A surface that mixes nonpolar side chains with hydroxyls, charges and exposed backbone poses a double problem: a binder must cover the greasy parts while compensating any polar group it removes from water. The surface considered here spanned helices and loops of the Mycoplasma PTS sugar transporter subunit IIB, and the binder was an antibody Fv. All structures and binding effects were computed, not measured.

Target sequence: MMKILLACSAGMSTSLLERSLNEHMKENGITGLAEAHDSGKAKQIFEDFDIVLLGPQVKFMLRDFQKLVGDKPVAVISPADYAMARADKVFEFAKEILKGGE

Starting Fv: VH: QVQLQQSGAELVRPGTSVKVSCKASGYTFTDYMMQWIKQRPGQGLEWIGVIFAAVDYTDYNANFKGKATLTADKSSSIVYMQLSSLTSDDSAVYFCARTNVDRYYAMDYWGQGTTLTVSS VL: DVVMTQTPLSLPVSLGDQASISCSSSQSLVNSYGYNYLHWYLQKPGQSPKLLIYKASDRASGVPDRFSGSGSGTYFTLKISRVEAEDLGVYFCSQFLHSPSTFGGGTKLEIK

Predicted structure:
């Protein structure tokens, strides 16, 4: 099971990206979950997730998140993939990062 | 009360540049993208490009690369479109349109249009 | 680029008639999750376009229920059950599944 936390403002791209990630995993037979939350909520719930993906709007918070989560992966989604809700690219991004941290 | 107020009509000479503004109000500017659309008399609509100011993302129709440049001022909620090296083919009405990602990139509000006339 | 083809180009009607406008695309407008990125706009004379239908079939806020959209993939239809004078103008379909976003050529709804 792969659990992805999307941390950014409550923008429309995040909601579509959340839904699209969940449909991407379902359509490809992948057991997993994506949840989008604002950065404050994300700092409270990150323990329940395998990876934290930050929206580019909050990329300035990357070091704060890295300090908070320790060895848990944190990365920033590219502006293009975020803006266009490219779930397939965001999922592969998360998957590659999780492979690297095995 | 979402409003997109565009700058006024422009009459300019060929070879010059113009900068059209689109001021947004009545919503959280950084939550939406903005598209720009060209309409020539008796012709349909043509997509120029899109800007997502919150993440510094832009994308352009290949026909407008080098012609159009989209920028934004987040603090004033204004999007700008600069058109360079103007020719008579650039004479048109130009619209900005707010883009709703959750409605699959539908343009849910449009500015009133800015008429550009390029004459020698 | 995705080519959007509207038919008819001109649609003369009497008030109260049903009207039907078709839009076809050179590529599928449904994503792998079943969502259609096809939208309809109405531009009345001297005005900016206004969003009428999004996601092929969802009415925008304030749009009367006499407007309905249907279709999926490459063929879409906009229907007006009883045409009123305020419905006259040019209808455009558009897509933004594929960049660049592209538009149909327009259908002018006008009184006979």
């Amino acid at each position: 099971m792969m659990k992805i936390l999307l941390a950014c403002s409550a923008g429309m791209s995040t909601s579509l990206l959340e839904r699209s990630l969940n449909e991407h995993m379902k359509e490809n037979g992948i057991t997993g979950l994506a949840e989008a939350h604002d950065s404050g909520k994300a700092k409270q719930i990150f323990e329940d997730f395998d990876i934290v993906l930050l929206g580019p709007q909050v990329k300035f918070m990357l070091r704060d998140f890295q300090k908070l989560v320790g060895d848990k992966p944190v990365a920033v989604i590219s502006p293009a993939d975020y803006a266009m809700a490219r779930a397939d690219k965001v999922f592969e991004f998360a998957k590659e990062i999780l492979k690297g941290g095995e | 009360q979402v409003q997109l107020q565009q700058s006024g009509a422009e009459l300019v000479r060929p070879g010059t540049s113009v900068k059209v503004s689109c001021k947004a109000s009545g919503y959280t500017f950084t939550d939406y993208m903005m598209q720009w659309i060209k309409q020539r008399p008796g012709q349909g609509l043509e997509w120029i490009g899109v800007i997502f100011a919150a993440v510094d993302y832009t994308d352009y129709n290949a026909n407008f690369k080098g012609k159009a440049t989209l920028t934004a001022d987040k603090s004033s909620s204004i999007v700008y479109m600069q058109l360079s090296s103007l020719t008579s083919d650039d004479s048109a009405v130009y619209f900005c349109a707010r883009t709703n990602v959750d409605r699959y990139y539908a343009m849910d509000y449009w500015g009133q249009g800015t008429t550009l006339t390029v004459s020698s | 680029d995705v080519v959007m083809t509207q038919t008819p180009l001109s649609l003369p009607v009497s008030l109260g008639d049903q009207a039907s406008i078709s839009c076809s695309s050179s590529q599928s407008l449904v994503n792998s999750y079943g969502y259609n990125y096809l939208h309809w706009y109405l531009q009345k004379p001297g005005q900016s376009p206004k969003l009428l239908i999004y996601k092929a079939s969802d009415r925008a806020s304030g749009v009367p229920d006499r407007f309905s959209g249907s279709g999926s993939g490459t063929y879409f239809t906009l229907k007006i059950s009883r045409v009123e004078a305020e419905d006259l103008g040019v209808y455009f379909c558009s897509q933004f599944l594929h960049s660049p976003s592209t538009f149909g050529g327009g259908t002018k709804l006008e009184i006979k």

The prefixes H: and L: mark the binder's heavy and light chains, and unprefixed residues belong to the target. Numbering is sequential along each chain. Each variant was made from, and compared with, the baseline, meaning the best design up to that point. Changes were carried forward only where stated.

After H:Tyr32Trp in CDR-H1, the predicted affinity was much lower. The tyrosine had rested against Met12, whereas tryptophan found no stable partner. H:Val101 and H:Asp102 also lost Met12, and H:Val101 lost Ser13, suggesting that the larger ring disturbed the neighbouring CDR-H3.

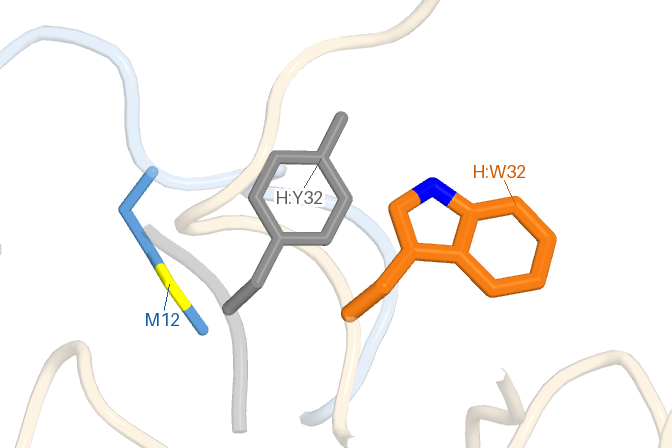
H:Tyr32Trp is shown beside Met12, with the old side chain gray, the new one orange and the target blue. Dashes in these pictures mark polar contacts in a single prediction; the text counts only contacts that most of the models share.

With L:Tyr33Phe applied in CDR-L1, binding was predicted to be maintained, and the baseline stood. The ring kept Ser20 and Glu23 but lost Glu27 and His24, including the hydrogen bond to the histidine. H:Asp102 also lost its bond to the Leu16 backbone. The hydroxyl apparently offered little net benefit.

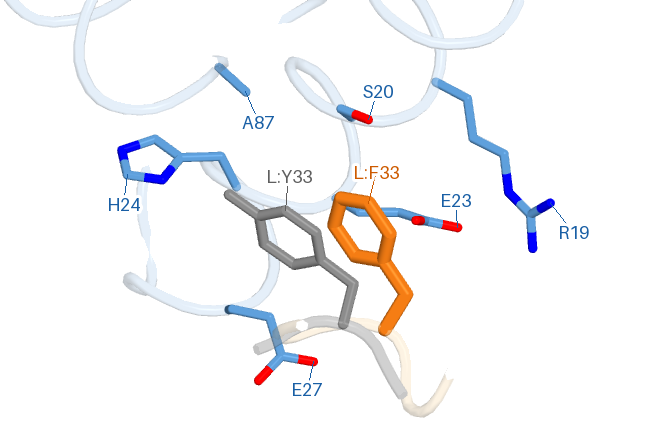
L:Tyr33Phe is shown with Ser20, Glu23, His24 and Glu27.

The binder was changed by H:Tyr32Arg, and the computed result was impaired binding. Arginine still touched Met12, but H:Asp102 no longer did, and H:Val55 lost Tyr82. As with tryptophan, the cost may have arisen in the surrounding loops.

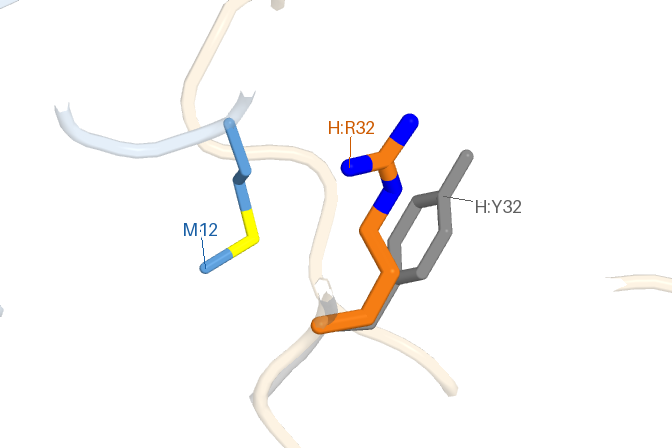
H:Tyr32Arg is shown beside Met12.

With H:Met33Ile, the variant ranked below the baseline in predicted binding. Methionine had only grazed Ala83 and Met84. Isoleucine settled against Ala83 and H:Asp31 gained Gly11, but H:Val55 lost Tyr82 and L:Tyr33 lost Ser20. The branched side chain perhaps shifted the wider fit.

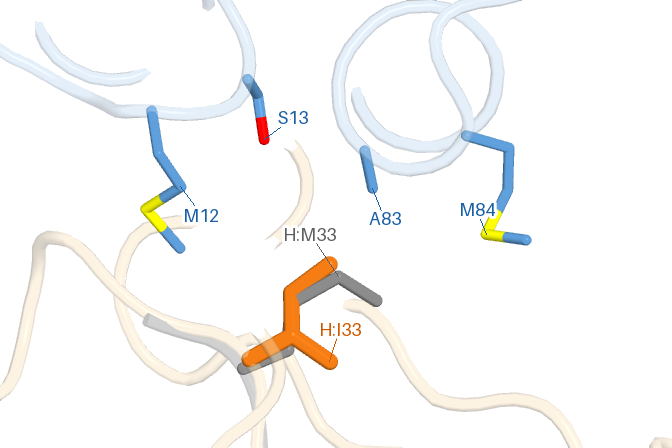
H:Met33Ile is shown with Met12, Ser13, Ala83 and Met84.

Once H:Phe52Ile was made in CDR-H2, the binder was expected to grip far more loosely. Phenylalanine had lain against Tyr82 and Ala83. The variant could not be placed reliably on the target, so a need for the broad, flat ring remained an inference.

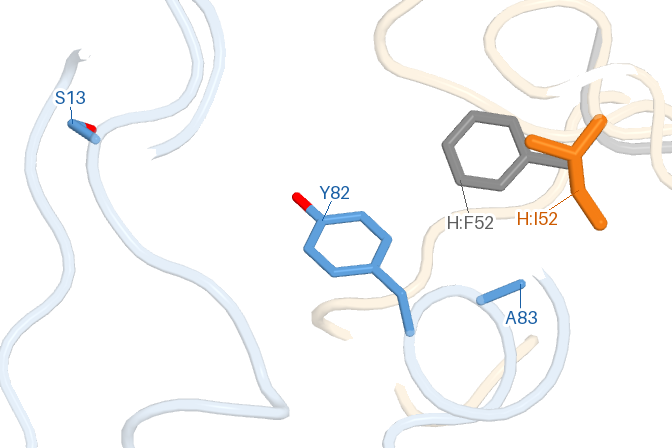
H:Phe52Ile is shown with Ser13, Tyr82 and Ala83.

After H:Asp102Ile in CDR-H3, the modelled affinity fell sharply. Isoleucine kept Met12 but could not reproduce the hydrogen bond to the Leu16 backbone. Although H:Met33 gained Met84, H:Val101 lost Ser13, and H:Tyr105 lost Leu16 and its bond to Ala83. A carboxylate suits the free amide groups at the start of a helix, and this one probably anchored the loop.

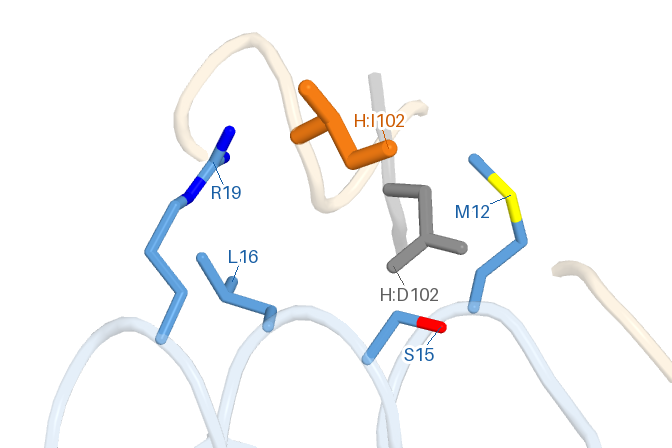
H:Asp102Ile is shown with Met12, Ser15, Leu16 and Arg19.

With H:Tyr105Asn applied, predicted binding was greatly reduced. Tyrosine had spanned Leu16 and Met84 while hydrogen-bonding to the backbone of Ala83 and Met84. No dependable model of the new complex emerged, but asparagine was plausibly too short and polar to cover this nonpolar patch.

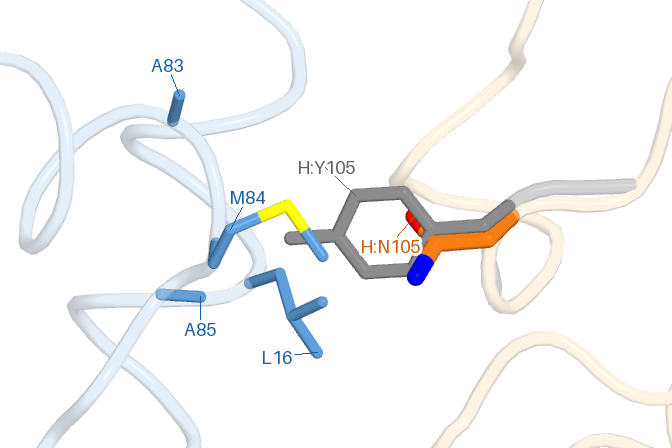
H:Tyr105Asn is laid onto the baseline pose beside Leu16, Ala83 and Met84.

The binder was changed by H:Val55Ser in CDR-H2, and a severe loss of computed binding followed. Valine had nestled among Pro56, Gln57, Pro79 and Tyr82. The variant's position on the target was uncertain; a small hydroxyl side chain presumably filled this ring-lined niche poorly.

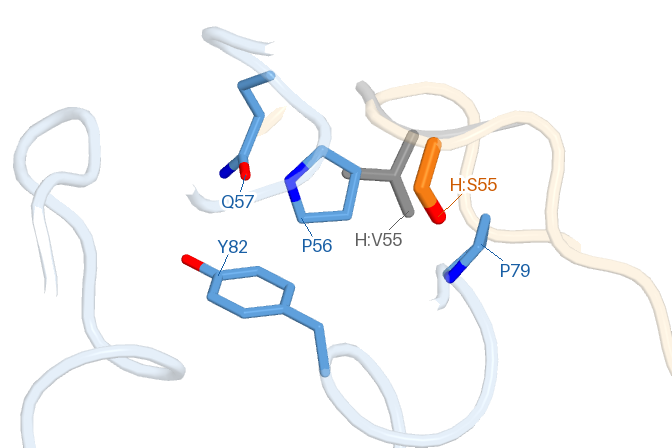
H:Val55Ser is shown with Pro56, Gln57, Pro79 and Tyr82.

With L:Phe96Tyr in CDR-L3, the variant ranked above the baseline in predicted binding and replaced it. Either ring contacted Met84, and the added hydroxyl showed no bond to the target. Elsewhere, H:Asp102 gained a hydrogen bond to Ser15 and left Met12, while H:Val101 left Met12 and Ser13. The benefit may therefore have come from a repositioned CDR-H3. The same contacts had vanished with H:Tyr32Trp, so their loss alone could not explain that earlier result.

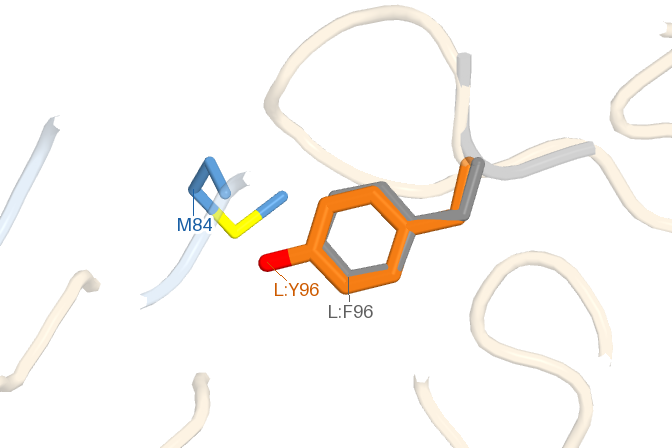
L:Phe96Tyr is shown beside Met84.

Once H:Tyr104Glu was made, the binder was expected to grip more tightly, and the change was kept. Ring contact with Leu16 gave way to a salt bridge with Arg19. The H:Asp102 backbone also bonded to Arg19, that residue packed against Ser15, and L:Tyr35 took up contact with Leu16. Pairing the charge while keeping the leucine covered probably accounted for the gain.

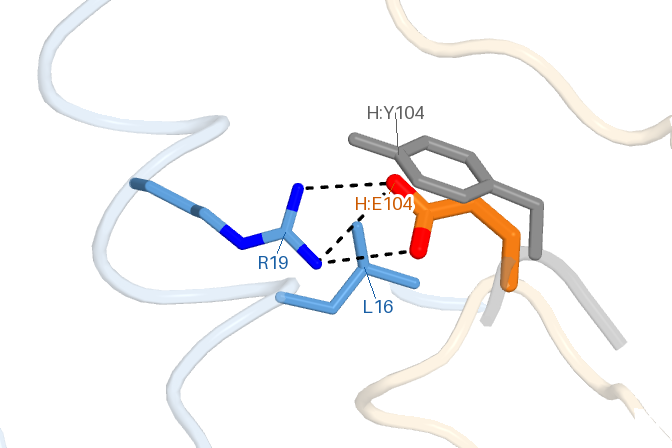
H:Tyr104Glu is shown with Leu16 and Arg19.

After H:Val101Arg, H:Tyr105Phe, L:Ser32Leu and L:Tyr37Phe together, the predicted affinity was higher, and all four entered the baseline. Where valine had touched Leu16, H:Arg101 lay against Tyr82 and hydrogen-bonded to the backbone of Ser13, Tyr82 and Ala83, a role suited to a long side chain rich in donors. H:Phe105 gave up the tyrosine's backbone bonds but retained Leu16 and Met84. L:Phe37 moved into fuller contact with Leu16, while L:Leu32, like the serine, only brushed Glu27. H:Phe52 gained Met12, and L:Tyr33 lost Glu27. The improvement could not be assigned to any single change.

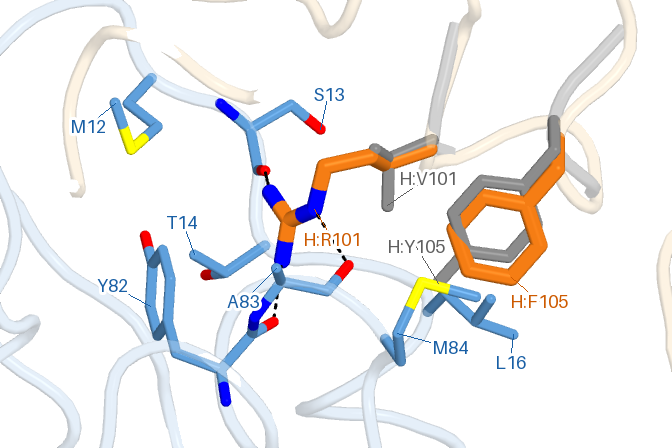
H:Val101Arg and H:Tyr105Phe are shown with Ser13, Leu16, Tyr82, Ala83 and Met84.

With L:Tyr35Ser applied in CDR-L1, modelled binding was reduced. Tyrosine had covered Leu16, Arg19 and Ser20 and bonded to the Arg19 backbone. Serine, apparently too short to reach this helix, made no lasting contact, and the bond from the H:Asp102 backbone to Arg19 disappeared too.

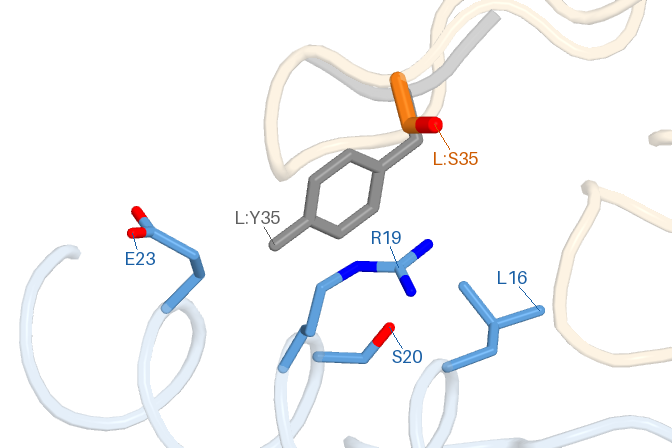
L:Tyr35Ser is shown with Leu16, Arg19, Ser20 and Glu23.

The binder was changed by H:Ala54Asn, H:Tyr57Trp, H:Phe105Met and L:Tyr35Glu, and binding was predicted to be severely impaired. H:Asn54 reached Met12, and H:Trp57 preserved the contacts with Pro79, Ala80, Ala83 and Met84. H:Met105 kept only Met84, while L:Glu35 traded the tyrosine's contacts for a salt bridge with Arg19. H:Asp102 lost its packing against Ser13 and Ser15 and its bond to Arg19. Uncovering Leu16 may have outweighed the new charge pair, although the changes were not tested separately.

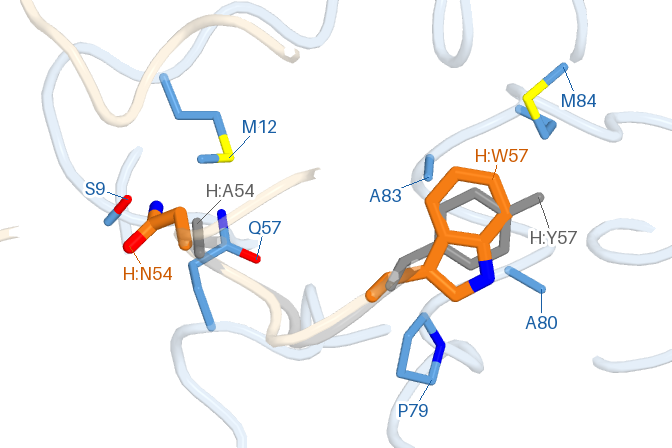
H:Tyr57Trp and H:Ala54Asn are shown with Met12, Gln57, Pro79, Ala80, Ala83 and Met84.

With H:Asp31Ile, H:Ala54Glu, H:Asp102Leu and L:Tyr33His, the variant ranked far below the baseline in computed binding. New hydrogen bonds joined H:Glu54 to Ser9 and Gln57 and L:Tyr35 to Glu23, and L:His33 bonded to Glu27 in place of His24. However, H:Leu102 merely touched Leu16, where aspartate had held a polar network with Ser13, Ser15, Leu16 and Arg19. H:Ile31 and H:Phe52 lost Met12, and H:Phe105 and L:Tyr35 lost Leu16. Given the H:Asp102Ile result, removing the carboxylate was a likely contributor.

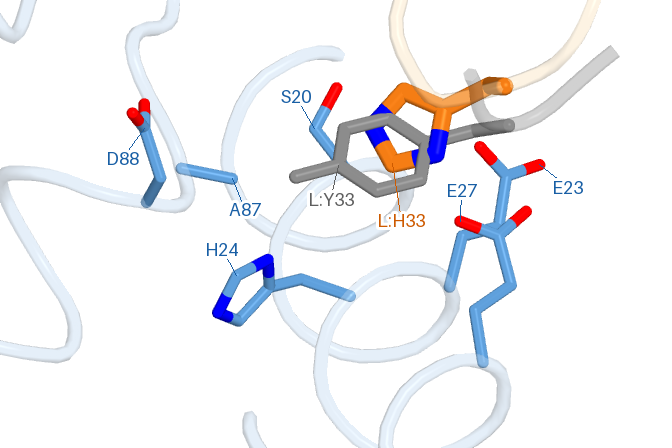
L:Tyr33His is shown with Ser20, Glu23, His24, Glu27 and Ala87.

Once the reversion H:Glu104Tyr was made, the binder was expected to grip more loosely. Tyrosine regained Leu16 and hydrogen-bonded to Arg19, but the salt bridge was gone, as were the links from H:Asp102 and L:Tyr35 to that arginine. The exchange thus favoured glutamate in both directions, suggesting that a neutral hydrogen bond did not replace the charge pair.

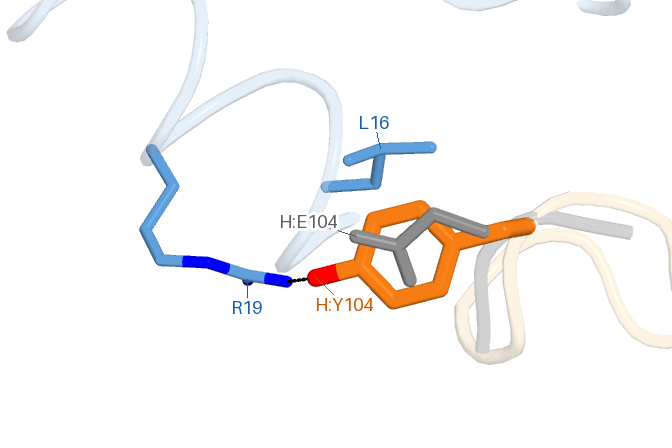
H:Glu104Tyr is shown with Leu16 and Arg19.

After H:Asp102Glu, the predicted affinity was lower. Glutamate preserved the hydrogen bonds to Ser13, Ser15 and Leu16 and added contact with Thr14, but its backbone no longer bonded to Arg19. L:Tyr35 also lost its bond to Arg19, H:Phe105 lost Leu16, and H:Val55 lost Gln57. The extra methylene probably displaced the loop while the carboxylate stayed engaged.

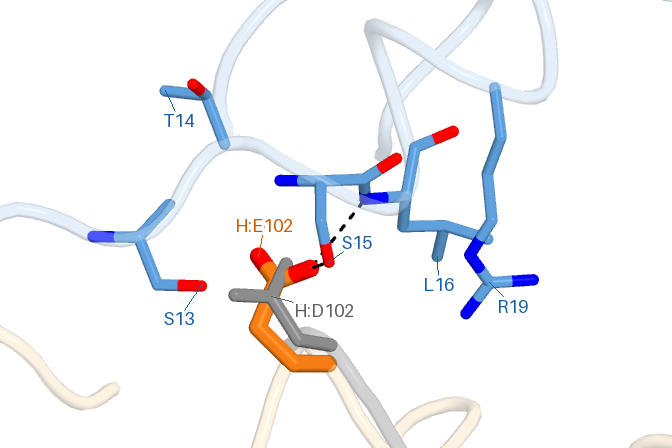
H:Asp102Glu is shown with Ser13, Thr14, Ser15, Leu16 and Arg19.

With H:Arg101Phe applied, computed binding was greatly reduced. Phenylalanine touched Met12 and Ala83 but had no side-chain donors for the backbone of Ser13, Tyr82 and Ala83. H:Asp102 also lost its packing against Ser13 and its bond to Leu16. This isolated change suggested that arginine supplied polar bridging that bulk could not replace.

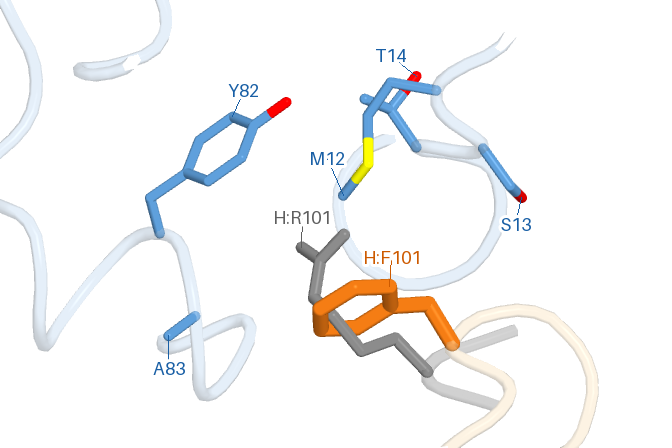
H:Arg101Phe is shown with Met12, Ser13, Tyr82 and Ala83.

The best design overall carried H:Val101Arg, H:Tyr104Glu, H:Tyr105Phe, L:Ser32Leu, L:Tyr37Phe and L:Phe96Tyr. It was predicted to bind far better than the starting Fv, and its interface was modelled with confidence.

Final Fv: VH: QVQLQQSGAELVRPGTSVKVSCKASGYTFTDYMMQWIKQRPGQGLEWIGVIFAAVDYTDYNANFKGKATLTADKSSSIVYMQLSSLTSDDSAVYFCARTNRDREFAMDYWGQGTTLTVSS VL: DVVMTQTPLSLPVSLGDQASISCSSSQSLVNLYGYNFLHWYLQKPGQSPKLLIYKASDRASGVPDRFSGSGSGTYFTLKISRVEAEDLGVYFCSQYLHSPSTFGGGTKLEIK

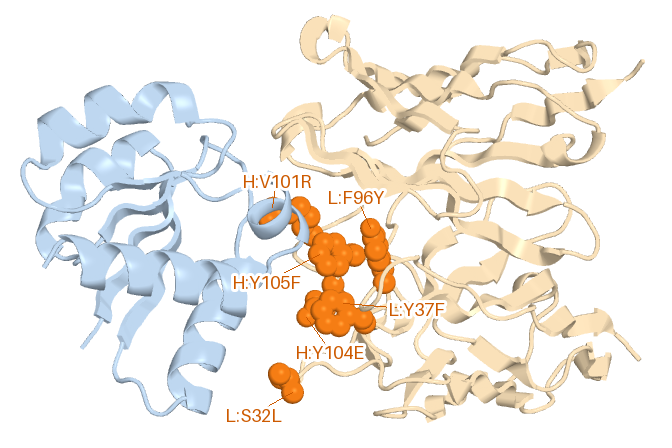
The final complex is shown with the target pale blue, the binder pale orange and the side chains that differ from the start as orange spheres.

For this target, the predictions favoured a polar CDR-H3 core flanked by nonpolar contacts. In the core, H:Arg101 donated hydrogen bonds to the target backbone, the short carboxylate of H:Asp102 engaged Ser13, Ser15 and the Leu16 backbone, and H:Glu104 paired with Arg19. Around it, they favoured aromatic rings at H:52 against Tyr82 and Ala83, at H:105 across Leu16 and Met84, and at L:35 along Leu16, Arg19 and Ser20. A compact nonpolar side chain suited H:55 between the prolines, and tyrosine was preferred at L:96. H:Tyr57 and L:Phe37 completed the nonpolar cover, though neither was tested alone, and L:33 accepted either tyrosine or phenylalanine.

The predictions disfavoured small polar residues at the nonpolar anchors, hydrophobic replacements in the polar core, a longer acid at H:102, and the substitutions tried at H:Tyr32 and H:Met33. They also argued against accepting a new local contact at the expense of the polar network or the cover over Leu16.